# Editing a nanobody against a DUF427 protein

The target is a DUF427 domain-containing protein from Oceanospirillales.

Target sequence: MQNARITLHPNQQRIQVQVDGILLADSTNTLELREHGYPPRHYFPREDVRMDLLTVSETTTYCPFKGRTLYFSLGESLDIAWSYVEPVEGMEAIAGRMVFYEDVSE

Starting nanobody, numbered sequentially along the chain: EVQLVESGGGVVQPGRSLRLSCAASGFTISSYHMHWVRQAPGKGLEWIGNIFRKGSTEYNPSLKSLVTISRDDSTNTLYLQMNSLRAEDTAIYYCARGPPEGLYGGYWGKGTLVTVSS

Co-folded model of the target and the binder:
Amino acid sequence: MQNARITLHPNQQRIQVQVDGILLADSTNTLELREHGYPPRHYFPREDVRMDLLTVSETTTYCPFKGRTLYFSLGESLDIAWSYVEPVEGMEAIAGRMVFYEDVSE
Amino acid sequence: EVQLVESGGGVVQPGRSLRLSCAASGFTISSYHMHWVRQAPGKGLEWIGNIFRKGSTEYNPSLKSLVTISRDDSTNTLYLQMNSLRAEDTAIYYCARGPPEGLYGGYWGKGTLVTVSS
């Protein structure tokens, strides 16, 4: 479910994420989440992400509009990514997708 | 015990600048993503921006040209610089520990009131 606060936009443009010089994500199939008052963010399918390089963190957070998250680290670069593993009703399309804190490049 | 204490609020004239401080204790601020959030009278919470653990910043697009977040790791203090203040910037300003996506969780200060008035 989309509402006036949050909209989801399929994206066919190539989006890449590098952290510490490592290409962690490369996709032409992101969902661009637009939320009022925040920069847009790309949500990556896990198959387009080097999940083998990431470790799950003990950090968790909750957003009443999107759900509960787990965080992921790249070596000593702690909590550089997150995923809504328990999205709220209406946000099922983002479930399990990966989001990165670092700037995303095209 | 994790504690965040905002200071530097008060009455300020339109067009002036103001720097708010947030003193953190019980944790090292450079180990966490830190945020500034505000709430204007009668309005909901508005995220201002964050500073990442490595020092880069990210801002609410509607506020990006007016604000700067910084921190001083040696004093464990977070700062919000606000420029060209307007009456609509009147709000309680909070600092918080946690990612932007989780504004309803994490650790928050009690806030500091900024009133922009002639």

Every structure and binding outcome here comes from prediction, and none from measurement.

## CDR2 and CDR3 around target Arg41

The first variant combines p.Phe52Gly and p.Glu101Thr. Binder Phe52, in CDR2, rests against target Tyr101. Binder Glu101, in CDR3, forms salt bridges with target Arg41 and Lys66 and contacts Trp82 and Tyr84, but lies near the target's like-charged Glu35. What is the predicted effect on binding?

Result: Positive, and this becomes the working design. The pose shifts: Gly52 has no stable contact, binder His35 engages target Tyr101, and Thr101 meets target Tyr38 and Lys66 while keeping the hydrogen bond to Tyr84. Less bulk or less charge repulsion may help, but neither edit can be credited alone.

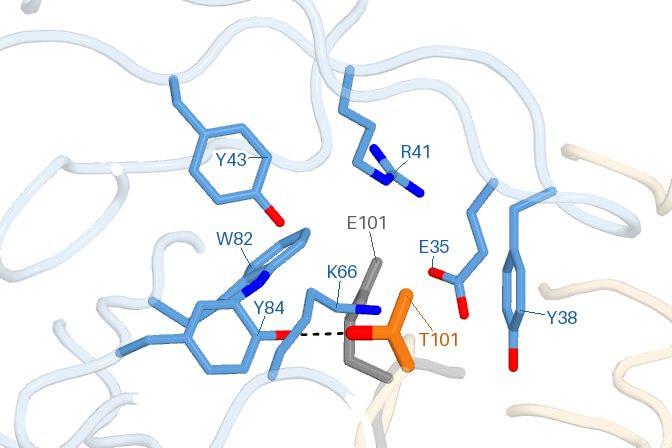
The p.Glu101Thr edit, with the old side chain gray, the new one orange, and target residues including Glu35, Arg41, Lys66 and Tyr84 blue. In every panel, a dashed line is a polar contact in that particular model; the text goes by what most predictions agree on, which may be fewer bonds.

Now take p.Ser31Phe with p.Glu58Arg. Binder Ser31, in CDR1, grazes target Leu78, while Glu58, in CDR2, forms a salt bridge with target Arg41. How does this variant compare with the working design?

Result: It is predicted to bind far more weakly. No reliable pose emerges, so new contacts cannot be read. Placing arginine opposite target Arg41 plausibly turns attraction into repulsion, though the phenylalanine may also contribute.

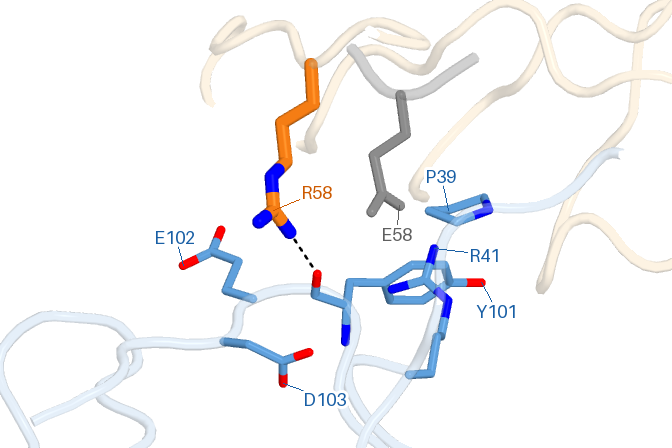
The p.Glu58Arg edit, with target Pro39, Arg41 and Tyr101.

## The flanks of CDR3

Binder Gly106 lightly brushes target Thr60 and Thr61. Is p.Gly106Ala, which adds a methyl group, an upgrade?

Result: No, it is a predicted downgrade. Ala106 only skims target Thr61. Binder Pro99 trades target Thr61 for Tyr71, and binder Pro100 loses target Trp82 and Tyr101, suggesting that the cost lies in how the loop settles.

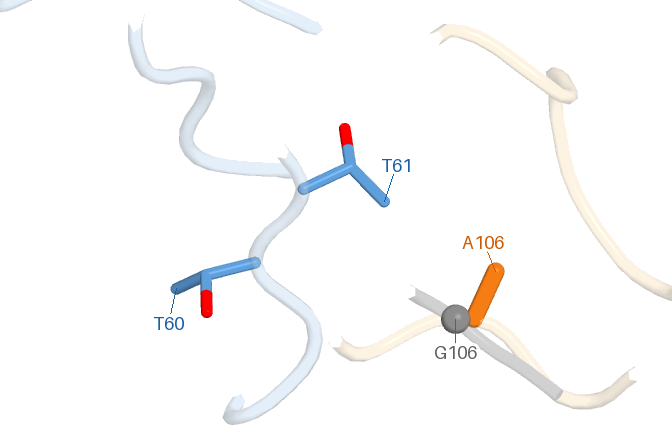
The p.Gly106Ala edit beside target Thr60 and Thr61.

Its neighbour, binder Gly105, also makes glancing contact with target Thr60 and Thr61. Is binding lower or higher after p.Gly105Arg?

Result: Lower, by prediction. Arg105 finds no lasting partner, binder Tyr104 loses its backbone hydrogen bond with target Tyr62, and binder Pro100 leaves target Trp82. Glycine may permit a loop shape that arginine disfavors.

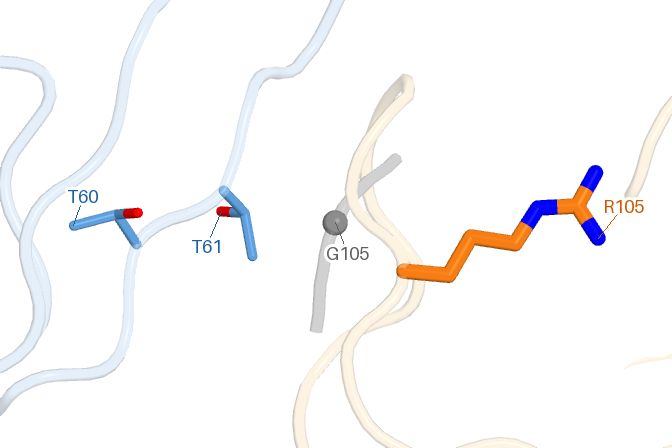
The p.Gly105Arg edit beside target Thr60 and Thr61.

At the other end of CDR3, binder Gly98 hydrogen-bonds through its backbone to target Tyr71. What effect does p.Gly98Leu have on predicted binding?

Result: Strongly negative. That bond disappears, and Leu98 merely grazes target Tyr101. Binder Thr101 gains some packing but loses its hydrogen bond to target Tyr84. The bulky side chain probably displaces the loop from its polar partners.

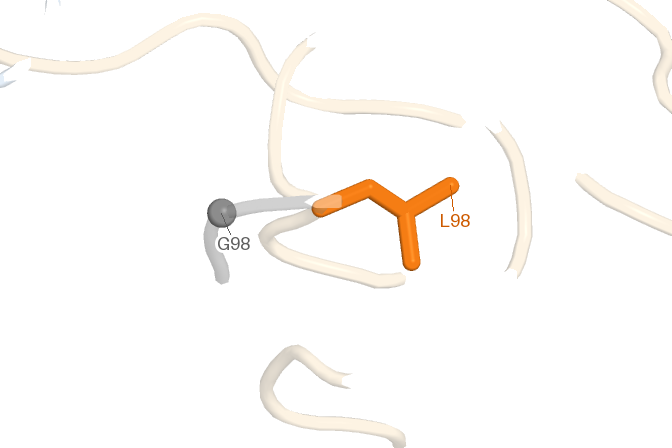
The p.Gly98Leu edit, with no target residue near enough to draw.

Return to binder Gly106 and its faint contact with target Thr60 and Thr61. How does a variant carrying p.Gly106Leu compare with the working design?

Result: It is predicted to bind far more tightly and becomes the working design. Leu106 itself has no persistent target contact, but the pose shifts, and target Tyr101 leaves binder His35 to hydrogen-bond with binder Asn50 and the Gly52 backbone. The benefit therefore seems indirect. The contacts do not explain why leucine brings this about when alanine does not.

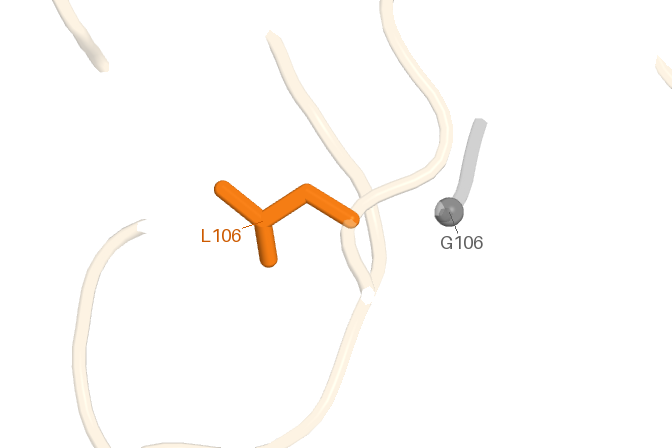
The p.Gly106Leu edit, with the old binder laid onto the new pose and no target residue near enough to draw.

## CDR2 beside target Asp20 and Tyr101

Binder Lys54 forms a salt bridge with Asp20, in a target loop. Is p.Lys54Gln, which keeps polarity but removes the charge, an upgrade?

Result: No, it is a downgrade in predicted binding. Gln54 still hydrogen-bonds to target Asp20, but a neutral amide probably holds the carboxylate less well than a positive side chain does.

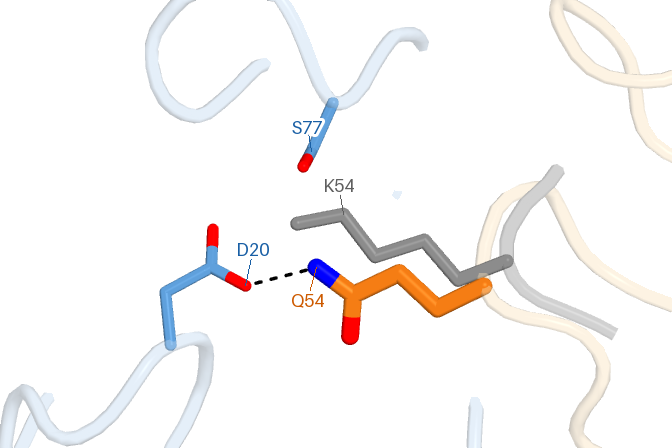
The p.Lys54Gln edit, with target Asp20 and Ser77.

Consider p.Gly52Pro together with p.Tyr59Phe. The backbone of binder Gly52 hydrogen-bonds to target Tyr101, and binder Tyr59 just reaches target Pro39. Is binding lower or higher?

Result: Much lower, as modelled. Pro52 leans on target Tyr101 without the hydrogen bond, while Phe59 keeps the same faint contact. Proline restricts the backbone and has no amide hydrogen, making it the likelier cause, although the edits are not separated.

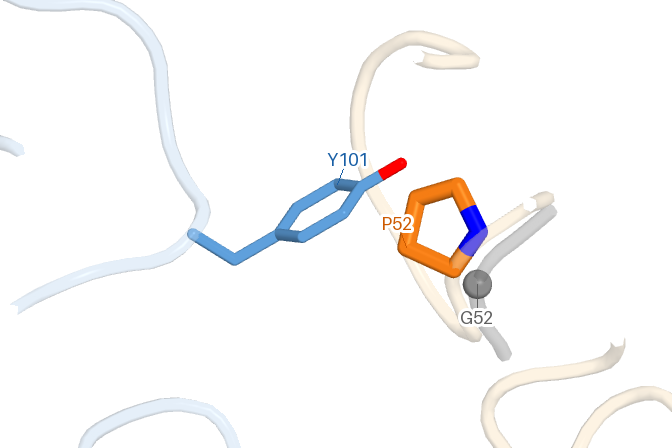
The p.Gly52Pro edit beside target Tyr101.

Back at binder Lys54, the salt-bridge partner of target Asp20, p.Lys54Arg keeps the charge on a broader group. What is the predicted effect?

Result: Neutral, so Lys54 stays. Arg54 bridges to target Asp20 and Glu102 and hydrogen-bonds to Ser77. Positive charge seems to be what matters here, and extra contacts need not bring extra benefit.

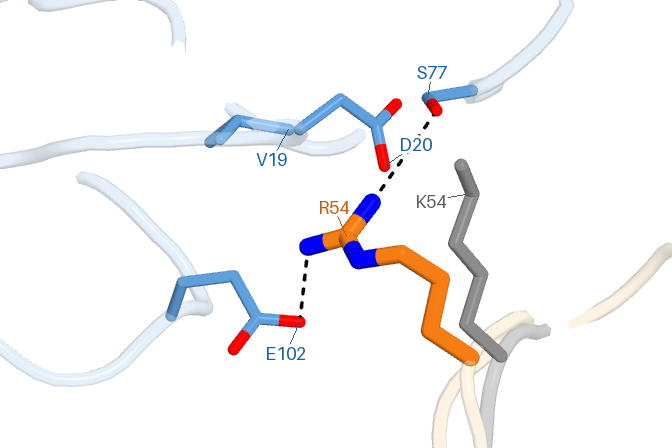
The p.Lys54Arg edit, with target Asp20, Ser77 and Glu102.

## Along the target's strands

Binder Tyr104, in CDR3, lays its ring against target Cys63 and Pro64, where a strand runs into a loop. How does the p.Tyr104Arg variant compare with the working design?

Result: It is expected to bind much more weakly. Arg104 only brushes target Thr61 and Tyr62. The pose shifts, and despite new contacts elsewhere, binder Asn50 and Gly52 lose their hydrogen bonds to target Tyr101. The ring probably suits this nonpolar patch and helps position the whole binder.

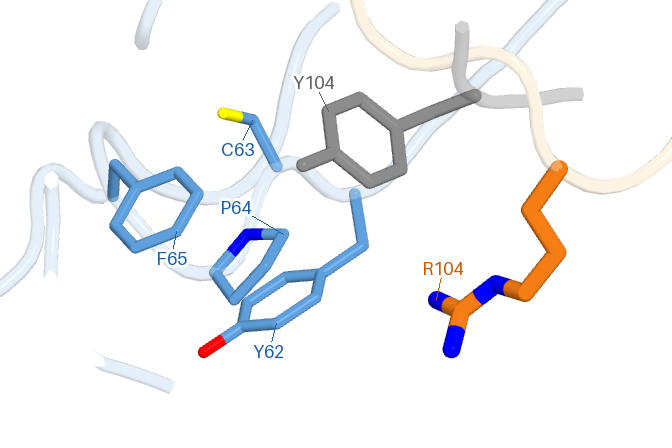
The p.Tyr104Arg edit, with target Tyr62, Cys63, Pro64 and Phe65.

Now pair p.Glu58Ser with p.Thr101Val. Binder Glu58 bridges to target Arg41 and touches Pro39 and Tyr101. Binder Thr101 hydrogen-bonds to target Tyr71 and sits against that ring and Trp82. Is this an upgrade?

Result: No, it is predicted to be a sideways move, and neither edit is kept. Ser58 hydrogen-bonds to target Arg41 and still touches Tyr101, while Val101 retains only target Trp82. Each may preserve enough of the old role, or their effects may cancel.

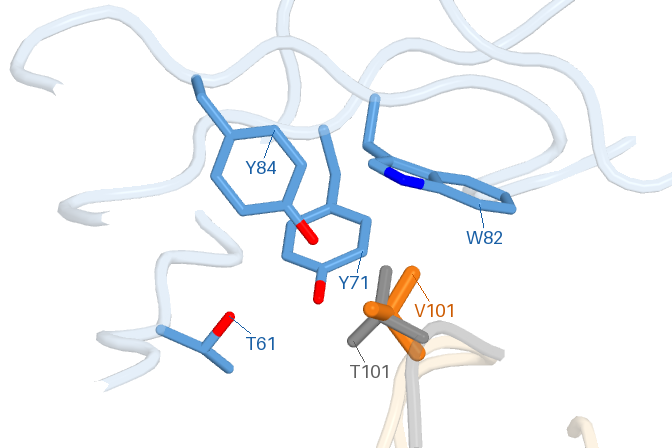
The p.Thr101Val edit, with target Thr61, Tyr71, Trp82 and Tyr84.

## The target's Tyr101 loop and its surroundings

Binder Gly52 offers target Tyr101 a backbone hydrogen bond. Is binding lower or higher after p.Gly52Thr alone?

Result: Far lower, the prediction says, and no dependable pose is found. There are no contacts to inspect, but a branched side chain may crowd the target or disfavor a backbone shape open to glycine.

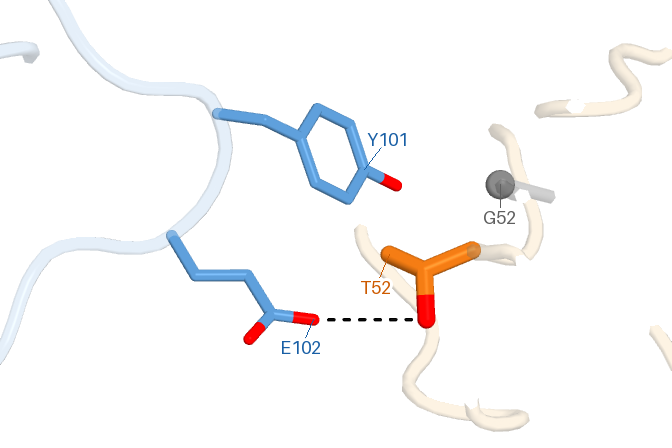
The p.Gly52Thr edit, with target Tyr101 and Glu102.

Another variant joins p.Gly52Arg and p.Arg53Lys. Binder Gly52 bonds to target Tyr101, while binder Arg53 hydrogen-bonds to target Ser77 and the Glu76 backbone. What is the predicted effect on binding?

Result: Strongly negative. Arg52 reaches target Tyr101 and Glu102 and forms a salt bridge with Asp103, but sits near the target's positive Arg41. Lys53 holds no steady contact, and binder Ser56 loses its backbone bond to target Tyr101. Repulsion, crowding and the lost Arg53 bonds could all contribute.

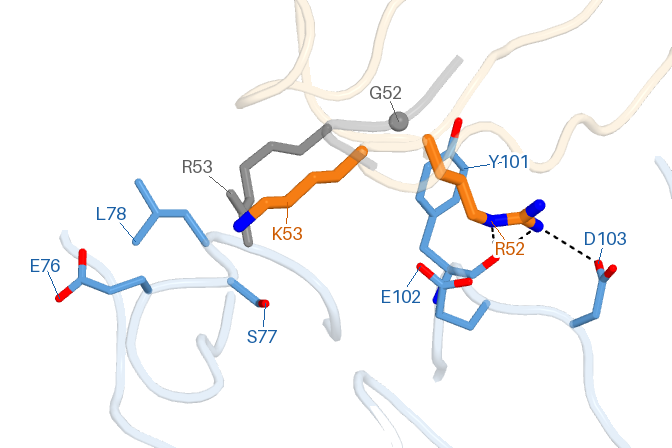
The p.Gly52Arg and p.Arg53Lys edits, with target Glu76, Ser77, Tyr101, Glu102 and Asp103.

Binder Ser56, also in CDR2, contacts target Tyr101 through a backbone hydrogen bond. How does the p.Ser56Arg variant compare with the working design?

Result: It is predicted to bind more tightly and becomes the working design. Arg56 keeps the backbone bond, lies along target Tyr101 and Glu102, and adds a salt bridge to Asp103. Binder Arg52 reaches the same residues in the previous variant, but from position 56 arginine appears to serve this acidic stretch without approaching target Arg41.

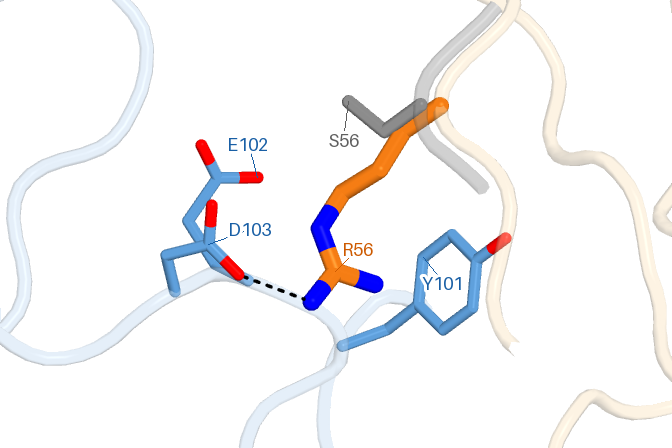
The p.Ser56Arg edit, with target Tyr101, Glu102 and Asp103.

Binder Glu58 pairs with target Arg41 and rests against Tyr101. Is the nonpolar edit p.Glu58Leu an upgrade?

Result: No, it is a computed downgrade. Leu58 keeps the contact with target Tyr101 but offers Arg41 nothing. Since serine is tolerated here in a paired variant, the need may be for a polar partner, not strictly a negative charge.

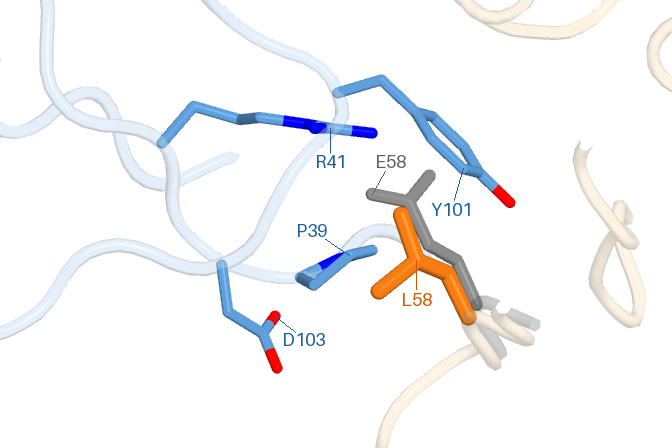
The p.Glu58Leu edit, with target Pro39, Arg41 and Tyr101.

Take p.Gly52Ser with p.Tyr104Met. Binder Gly52 has its backbone bond to target Tyr101, and binder Tyr104 covers target Tyr62, Cys63 and Pro64. Is binding lower or higher?

Result: Much lower, as predicted. Ser52 touches target Tyr101 without the bond, Met104 reaches only target Pro64, and binder Arg53 lets go of target Glu76. Both edited positions lose contacts, so either could be responsible.

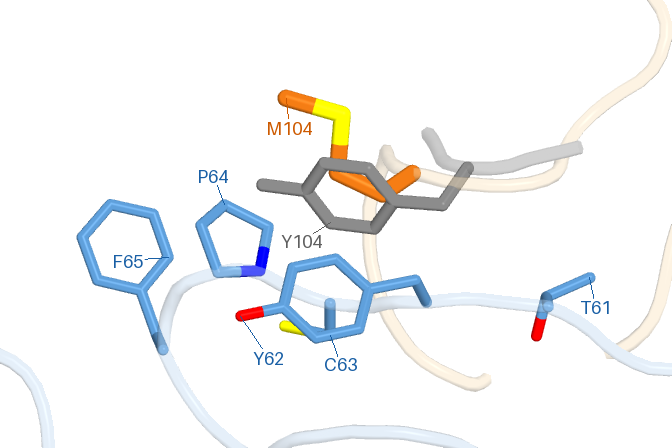
The p.Tyr104Met edit, with target Tyr62, Cys63 and Pro64.

## The whole interface

The best design overall carries p.Phe52Gly, p.Ser56Arg, p.Glu101Thr and p.Gly106Leu. It is predicted to bind far better than the starting nanobody, with a confidently modelled interface.

Final sequence: EVQLVESGGGVVQPGRSLRLSCAASGFTISSYHMHWVRQAPGKGLEWIGNIGRKGRTEYNPSLKSLVTISRDDSTNTLYLQMNSLRAEDTAIYYCARGPPTGLYGLYWGKGTLVTVSS

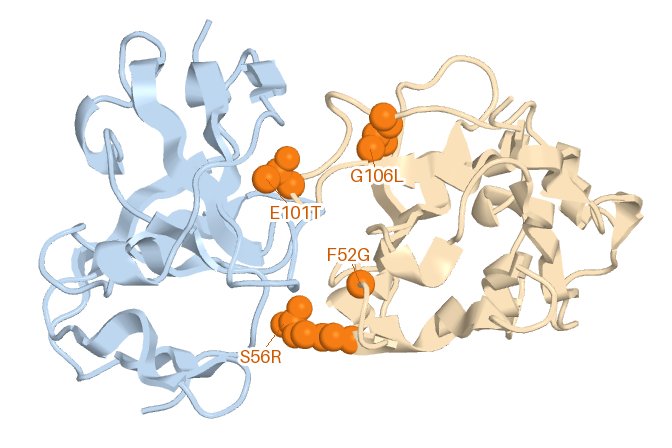
The final complex, with the target pale blue, the binder pale orange, and side chains that differ from the start as orange spheres.

So what does this target want? The predictions favor a binder that surrounds target Tyr101, here with His33, Asn50, Gly52, Arg56, Glu58 and Pro100. Around that centre, they favor complementary side chains: lysine or arginine at 54 for target Asp20, arginine at 56 for target Asp103, and glutamate, or perhaps serine, at 58 for target Arg41. Framework residues Trp47, Asn60 and Pro61 cover the target's Gly37 to Pro39 loop, though no variant tests them.

In CDR3, the predictions favor the tyrosine ring at 104 against target Tyr62 to Pro64, and accept threonine, or perhaps valine, at 101 beside target Trp82. They prefer leucine at 106, apparently for its influence on the pose, while alanine there does worse than glycine.

They argue against bulk at binder positions 98 and 105, losing the charge at 54, and leucine or, probably, arginine at 58. They also argue for leaving Gly52 alone: every variant that replaces it fares far worse, although only threonine is tested by itself.